Scientist: The target is the endoribonuclease YbeY from Alphaproteobacteria: MLEIEVDETAWKEVPDPETLLRRAAGATETALGMDLSHAVLTISLATDDEVAQLNKQWRNKTGPTNVLSFPTAPAMPLPPGEPRPLGDIILAAGVVKCEAEQQDKSLEDHLVHLAVHGILHIMDYDHISEAEATRMESLEVDILNVLGIANPYA

The starting design is a 94-residue minibinder: MSVTERLKRERLEKAEEYLEEIGKKNPELYELLKEEVERIIAAGVSPPTMGAVVQLLAAFASLAGREGAKVYAEKFRRNIREAERRLREKARSF

How does it sit?

Colleague: All structures here are computed rather than measured, as is every verdict on whether binding rises, falls or holds. The binder's N-terminus and first helix lie against target E5, T42 and E50. Helix 3 meets the target's M76–P85 loop, and helix 4 covers target W58, F70 and P71. The binder's tail ends with F94 against target H113, L114, H117 and Y153.

Scientist: What does N79H/S93D do?

Colleague: This mutant is expected to be a stronger binder and becomes the running best. In the tail, D93 adds a salt bridge to target R59 and a hydrogen bond to T65. On helix 4, H79 trades target A75 for M76. Either mutation could be responsible.

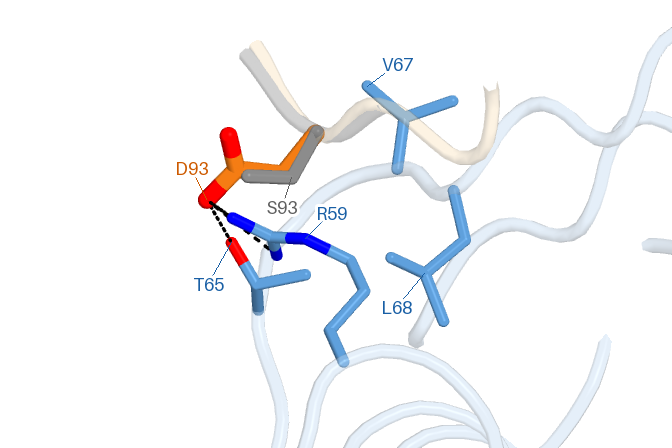
S93D beside target R59 and T65, with the old side chain gray, the new orange and target residues blue. Here and below, any dashes link polar atoms that lie close in one sampled model; a bond that most other predictions lack is treated as absent in the text.

Scientist: And Q55L/A91V?

Colleague: It scores level with the running best, so neither mutation is kept. Helix 3's L55 still touches target L78 and P85 but cannot make glutamine's hydrogen bonds to A73 and R84. The tail's V91 adds target W58, perhaps compensating.

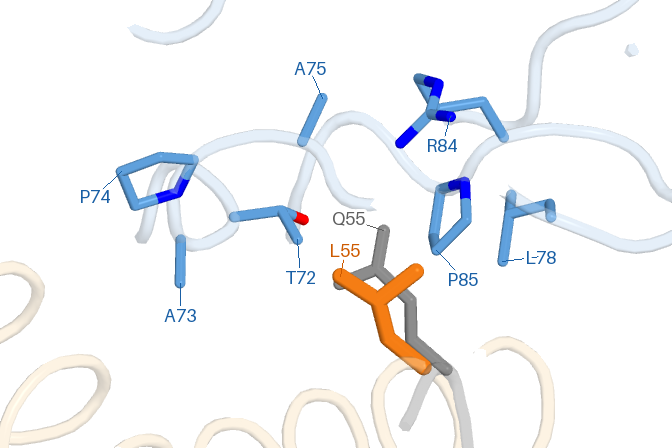
Q55L near target A73, L78, R84 and P85.

Scientist: How about L7M/P48A/H79R/R88I?

Colleague: A far weaker binder is expected. R79 loses target M76, while helix 4's I88 gives up arginine's hydrogen bond to the target Q57 backbone and hardly reaches W58. M7 and A48 gain contacts, but the binder shifts, making blame hard to assign.

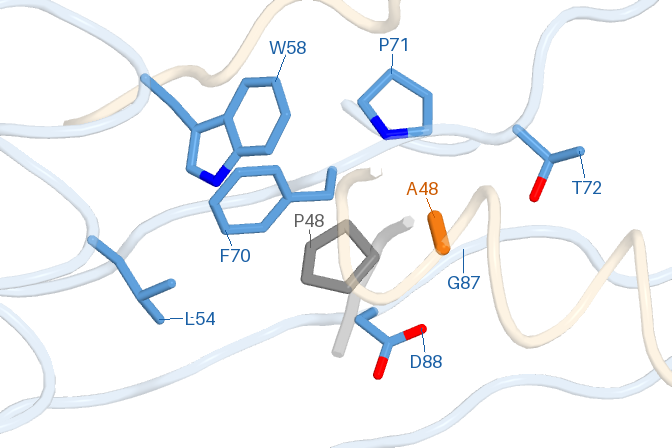
P48A near target F70 and G87.

Scientist: What of V3L/H79F/K90G/F94T?

Colleague: That scores far below the running best. T94 is too small to span phenylalanine's site and loses target H113, L114 and Y153, a plausible cause. G90 also nearly abandons target P71, and L3 loses A46.

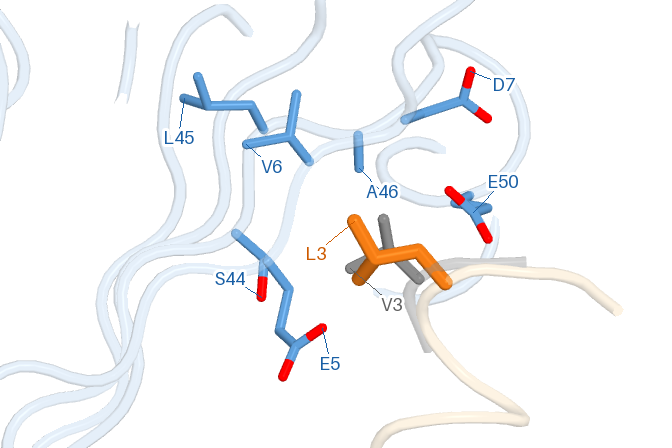
V3L near target E5, S44 and A46.

Scientist: L87M/R92K?

Colleague: It is expected to bind more weakly. The tail's K92 preserves arginine's contacts, including the salt bridge to target D126. Helix 4's M87 keeps target W58 but loses F70, so branched leucine may fit these rings better.

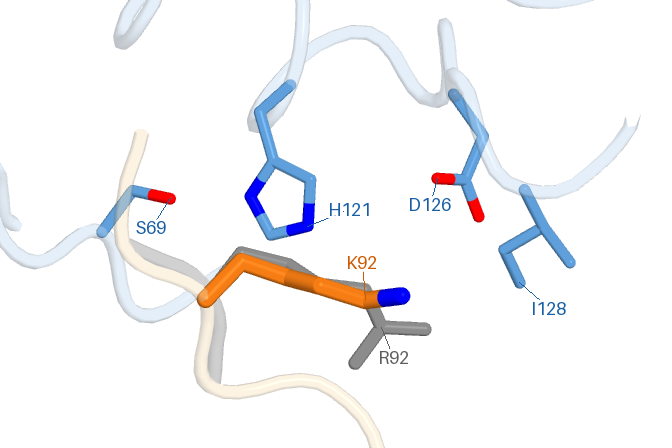
R92K near target S69, H121 and D126.

Scientist: What happens with S2G/E10K/I41V/D93S?

Colleague: Predicted binding is essentially unchanged, and the running best stays. On helix 1, K10 turns a repulsion with target E5 into a salt bridge. However, S93 loses the bridge to target R59, and G2 the hydrogen bond to E50. These may cancel.

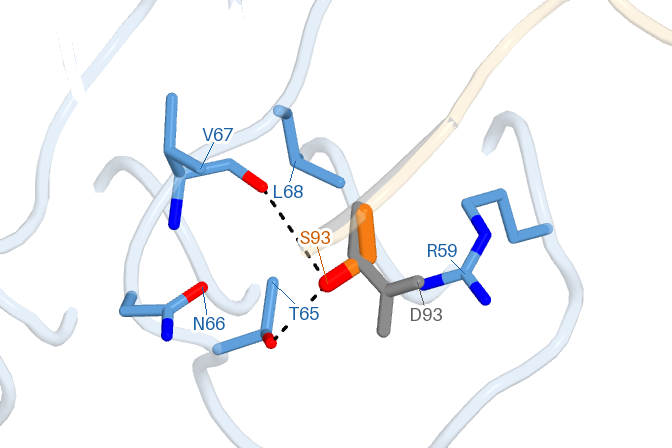
D93S near target R59, T65 and V67.

Scientist: And L56N/R86Y?

Colleague: This scores above the running best and replaces it. On helix 4, arginine touched only target A73, whereas Y86 spans P71 through P74, plausibly because a flat ring suits prolines. Helix 3's N56 moves from target M76 to P79, and the whole binder shifts, so the credit is uncertain.

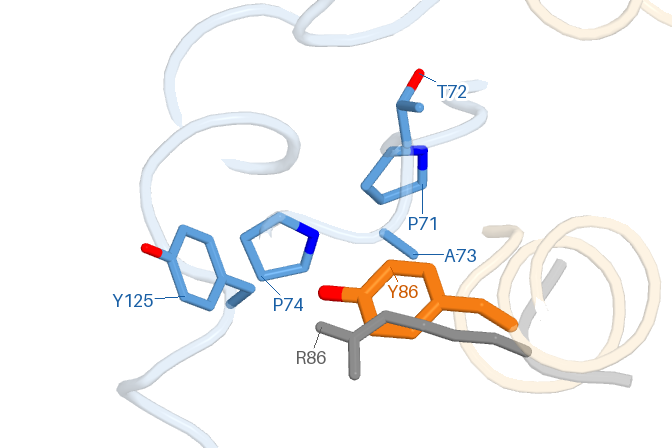
R86Y along target P71, T72, A73 and P74.

Scientist: What about F60K/Y86R?

Colleague: We expect a weaker binder. R86 loses target P71 and T72, and helix 3's K60 loses P79. Both exchange a ring for a flexible, charged chain, probably a poorer match for this proline-rich loop.

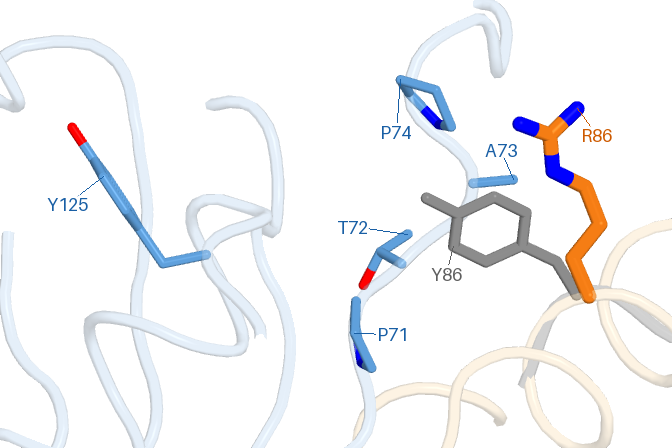
Y86R beside target P71 through P74.

Scientist: M50E/K90E?

Colleague: The mutant scores far below the running best. Helix 3's M50 lay against target W58; glutamate there makes no lasting contact, and the binder moves. E90 still touches target P71, so the lost hydrophobic contact is the more visible explanation, though the charge reversal could matter.

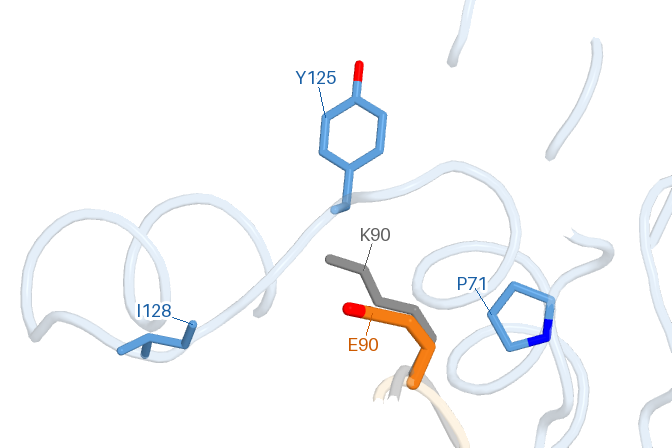
K90E near target P71 and Y125.

Scientist: How does P48G/R92L fare?

Colleague: It is expected to be a much weaker binder. G48 largely lets go of target D88, and the binder repositions. L92 retains the contacts with target S69 and H121. Replacing rigid proline with glycine may loosen the start of helix 3.

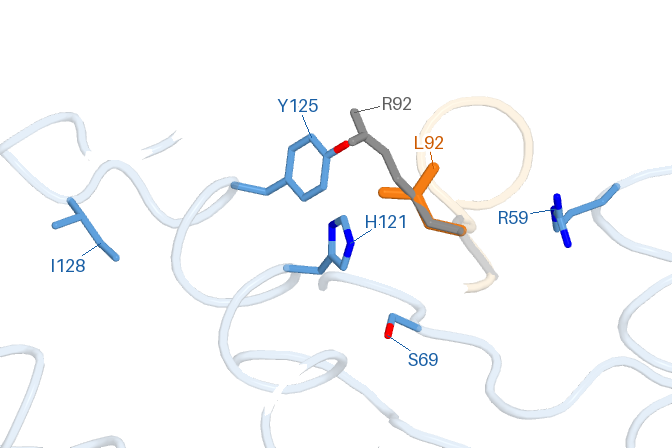
R92L near target S69 and H121.

Scientist: And P47Y/P48Y?

Colleague: That scores below the running best. Y47 leaves target W58 and F70 for L54 and D88, while Y48 takes up F70 and hydrogen-bonds to the P71 backbone. The binder shifts, perhaps to accommodate two bulky rings.

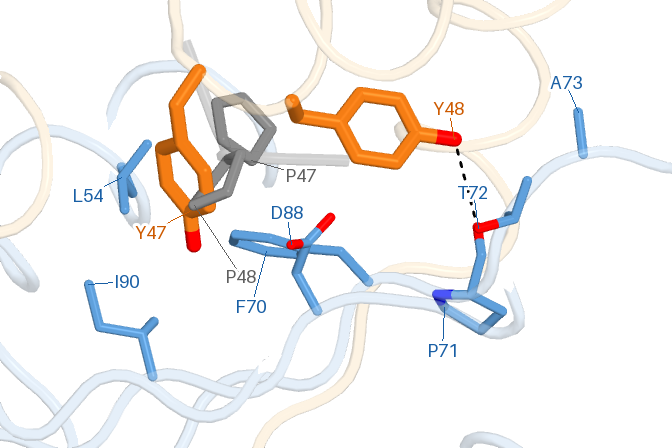
P47Y/P48Y near target L54, F70, P71 and D88, with the old binder overlaid on the new pose.

Scientist: What about P48A/F94Y?

Colleague: Much weaker binding is expected. A48 exchanges target D88 for F70. Y94 keeps most of phenylalanine's packing and hydrogen-bonds to target H113 and Y153, so its contacts don't explain the drop. Burying a hydroxyl may be costly, or the missing proline may matter.

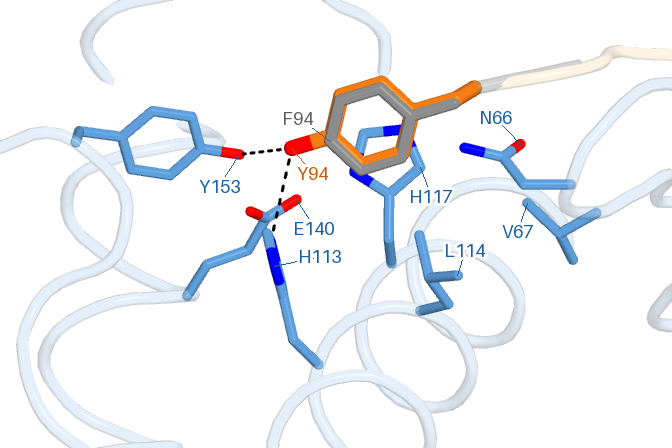
F94Y among target H113, L114, H117 and Y153.

Scientist: A52S/F60Y/E84W/F94P?

Colleague: It scores far below the running best. P94 loses target H113, L114 and Y153, again suggesting that a small residue underfills this site. But S52 also loses target P85, W84 only grazes W58, and Y60 moves to M76 as the binder shifts.

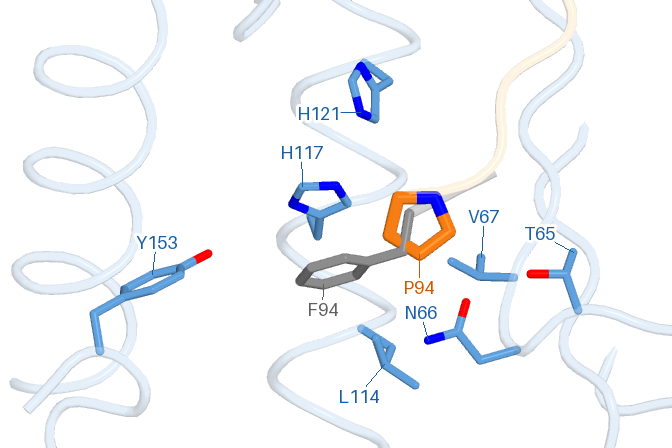
F94P near target N66, V67 and H117.

Scientist: And V45F/K90L?

Colleague: This is expected to be a far weaker binder. V45, in the loop before helix 3, nestled against target Q53, L54 and Q57. F45 holds none of them in the altered pose, perhaps being too large. L90 keeps target P71 and adds Y125.

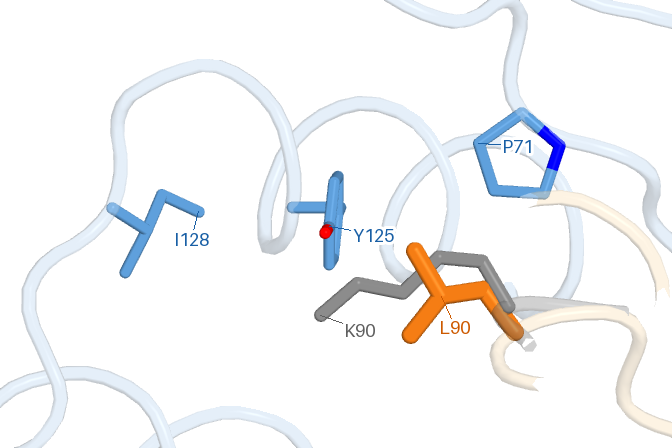
K90L near target P71 and Y125.

Scientist: What does T49D/H79L/A91W/F94K do?

Colleague: It scores well below the running best, a large drop. K94 loses target V67 and H113 and brings a charge beside hydrophobic L114. Helix 3's D49 leaves target T72 and D88 for Q57 and W58 as the binder moves. W91 adds target L68, evidently not enough.

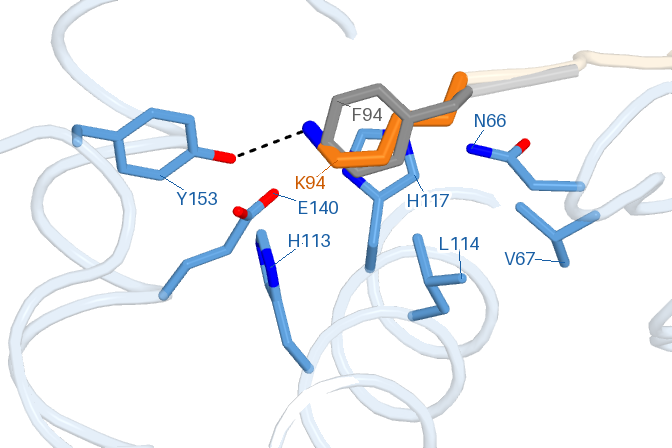
F94K near target L114, H117 and Y153.

Scientist: How about K8I/G44E/T49L/F60L?

Colleague: This one is expected to be a stronger binder and becomes the running best. In the loop, E44 gains target Q57, and L60 swaps target P77 and P79 for M76, a reasonable partner for leucine. Yet L49 loses threonine's hydrogen bonds, and I8 has no lasting target contact. The contacts don't clearly explain the gain.

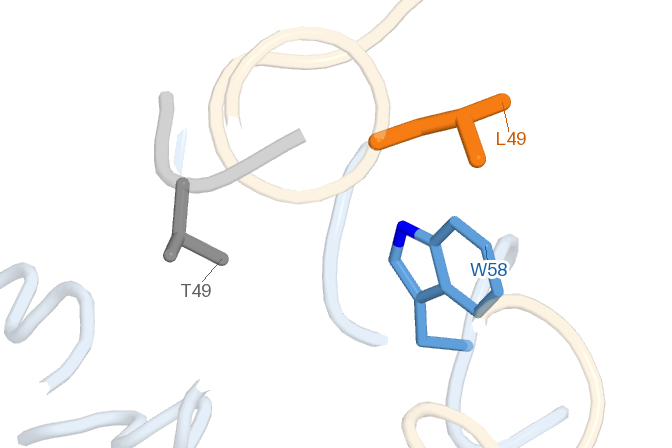
T49L near target W58, with the old binder overlaid on the new pose.

Scientist: Y86F/D93A?

Colleague: It scores about even with the running best and is not kept. F86 covers target P71 through P74 just as tyrosine does, suggesting the hydroxyl is dispensable. A93 loses the salt bridge to target R59, which therefore seems inessential too.

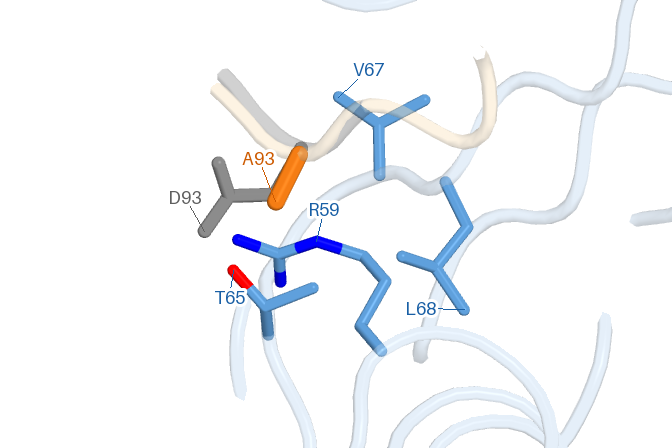
D93A near target R59 and T65.

Scientist: And L60V/D93E?

Colleague: No real change in binding is expected, so the running best stands. Both mutations are conservative: V60 still touches target M76, and E93 maintains the bonds to R59 and T65.

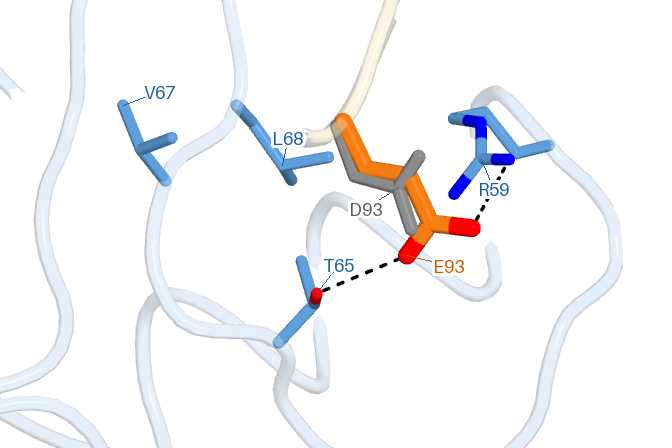
D93E beside target R59 and T65.

Scientist: Which design is best overall?

Colleague: The one carrying K8I/G44E/T49L/L56N/F60L/N79H/R86Y/S93D. It has a confidently predicted interface and is expected to be a far stronger binder than the start: MSVTERLIRERLEKAEEYLEEIGKKNPELYELLKEEVERIIAAEVSPPLMGAVVQNLAALASLAGREGAKVYAEKFRRHIREAERYLREKARDF

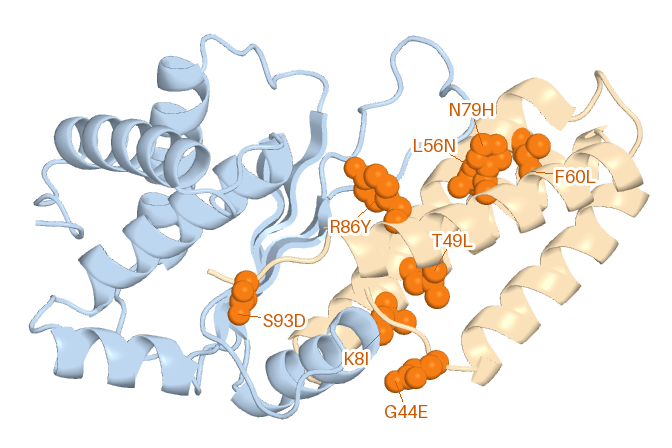
The final complex, with the target pale blue, the binder pale orange and the changed side chains as orange spheres.

Scientist: So what does this target want from a binder?

Colleague: The predictions favor well-fitted nonpolar packing, though mutations always came in groups, so each assignment is an inference. They favor phenylalanine at binder position 94 against target H113, L114 and H117, an aromatic ring at 86 along target P71–P74, and leucine at 87 against target W58 and F70. Around the start of helix 3, they favor keeping V45, M50 and the prolines at 47 and 48. At 60, a small or medium hydrophobic residue suits target M76. Position 93 tolerates aspartate, glutamate, serine or alanine.

They disfavor shrinking or charging position 94, crowding 45, 47 or 48 with rings, and putting charges at 50 or 60, where nonpolar side chains have met the target. An extra salt bridge or hydrogen bond does not by itself promise stronger predicted binding.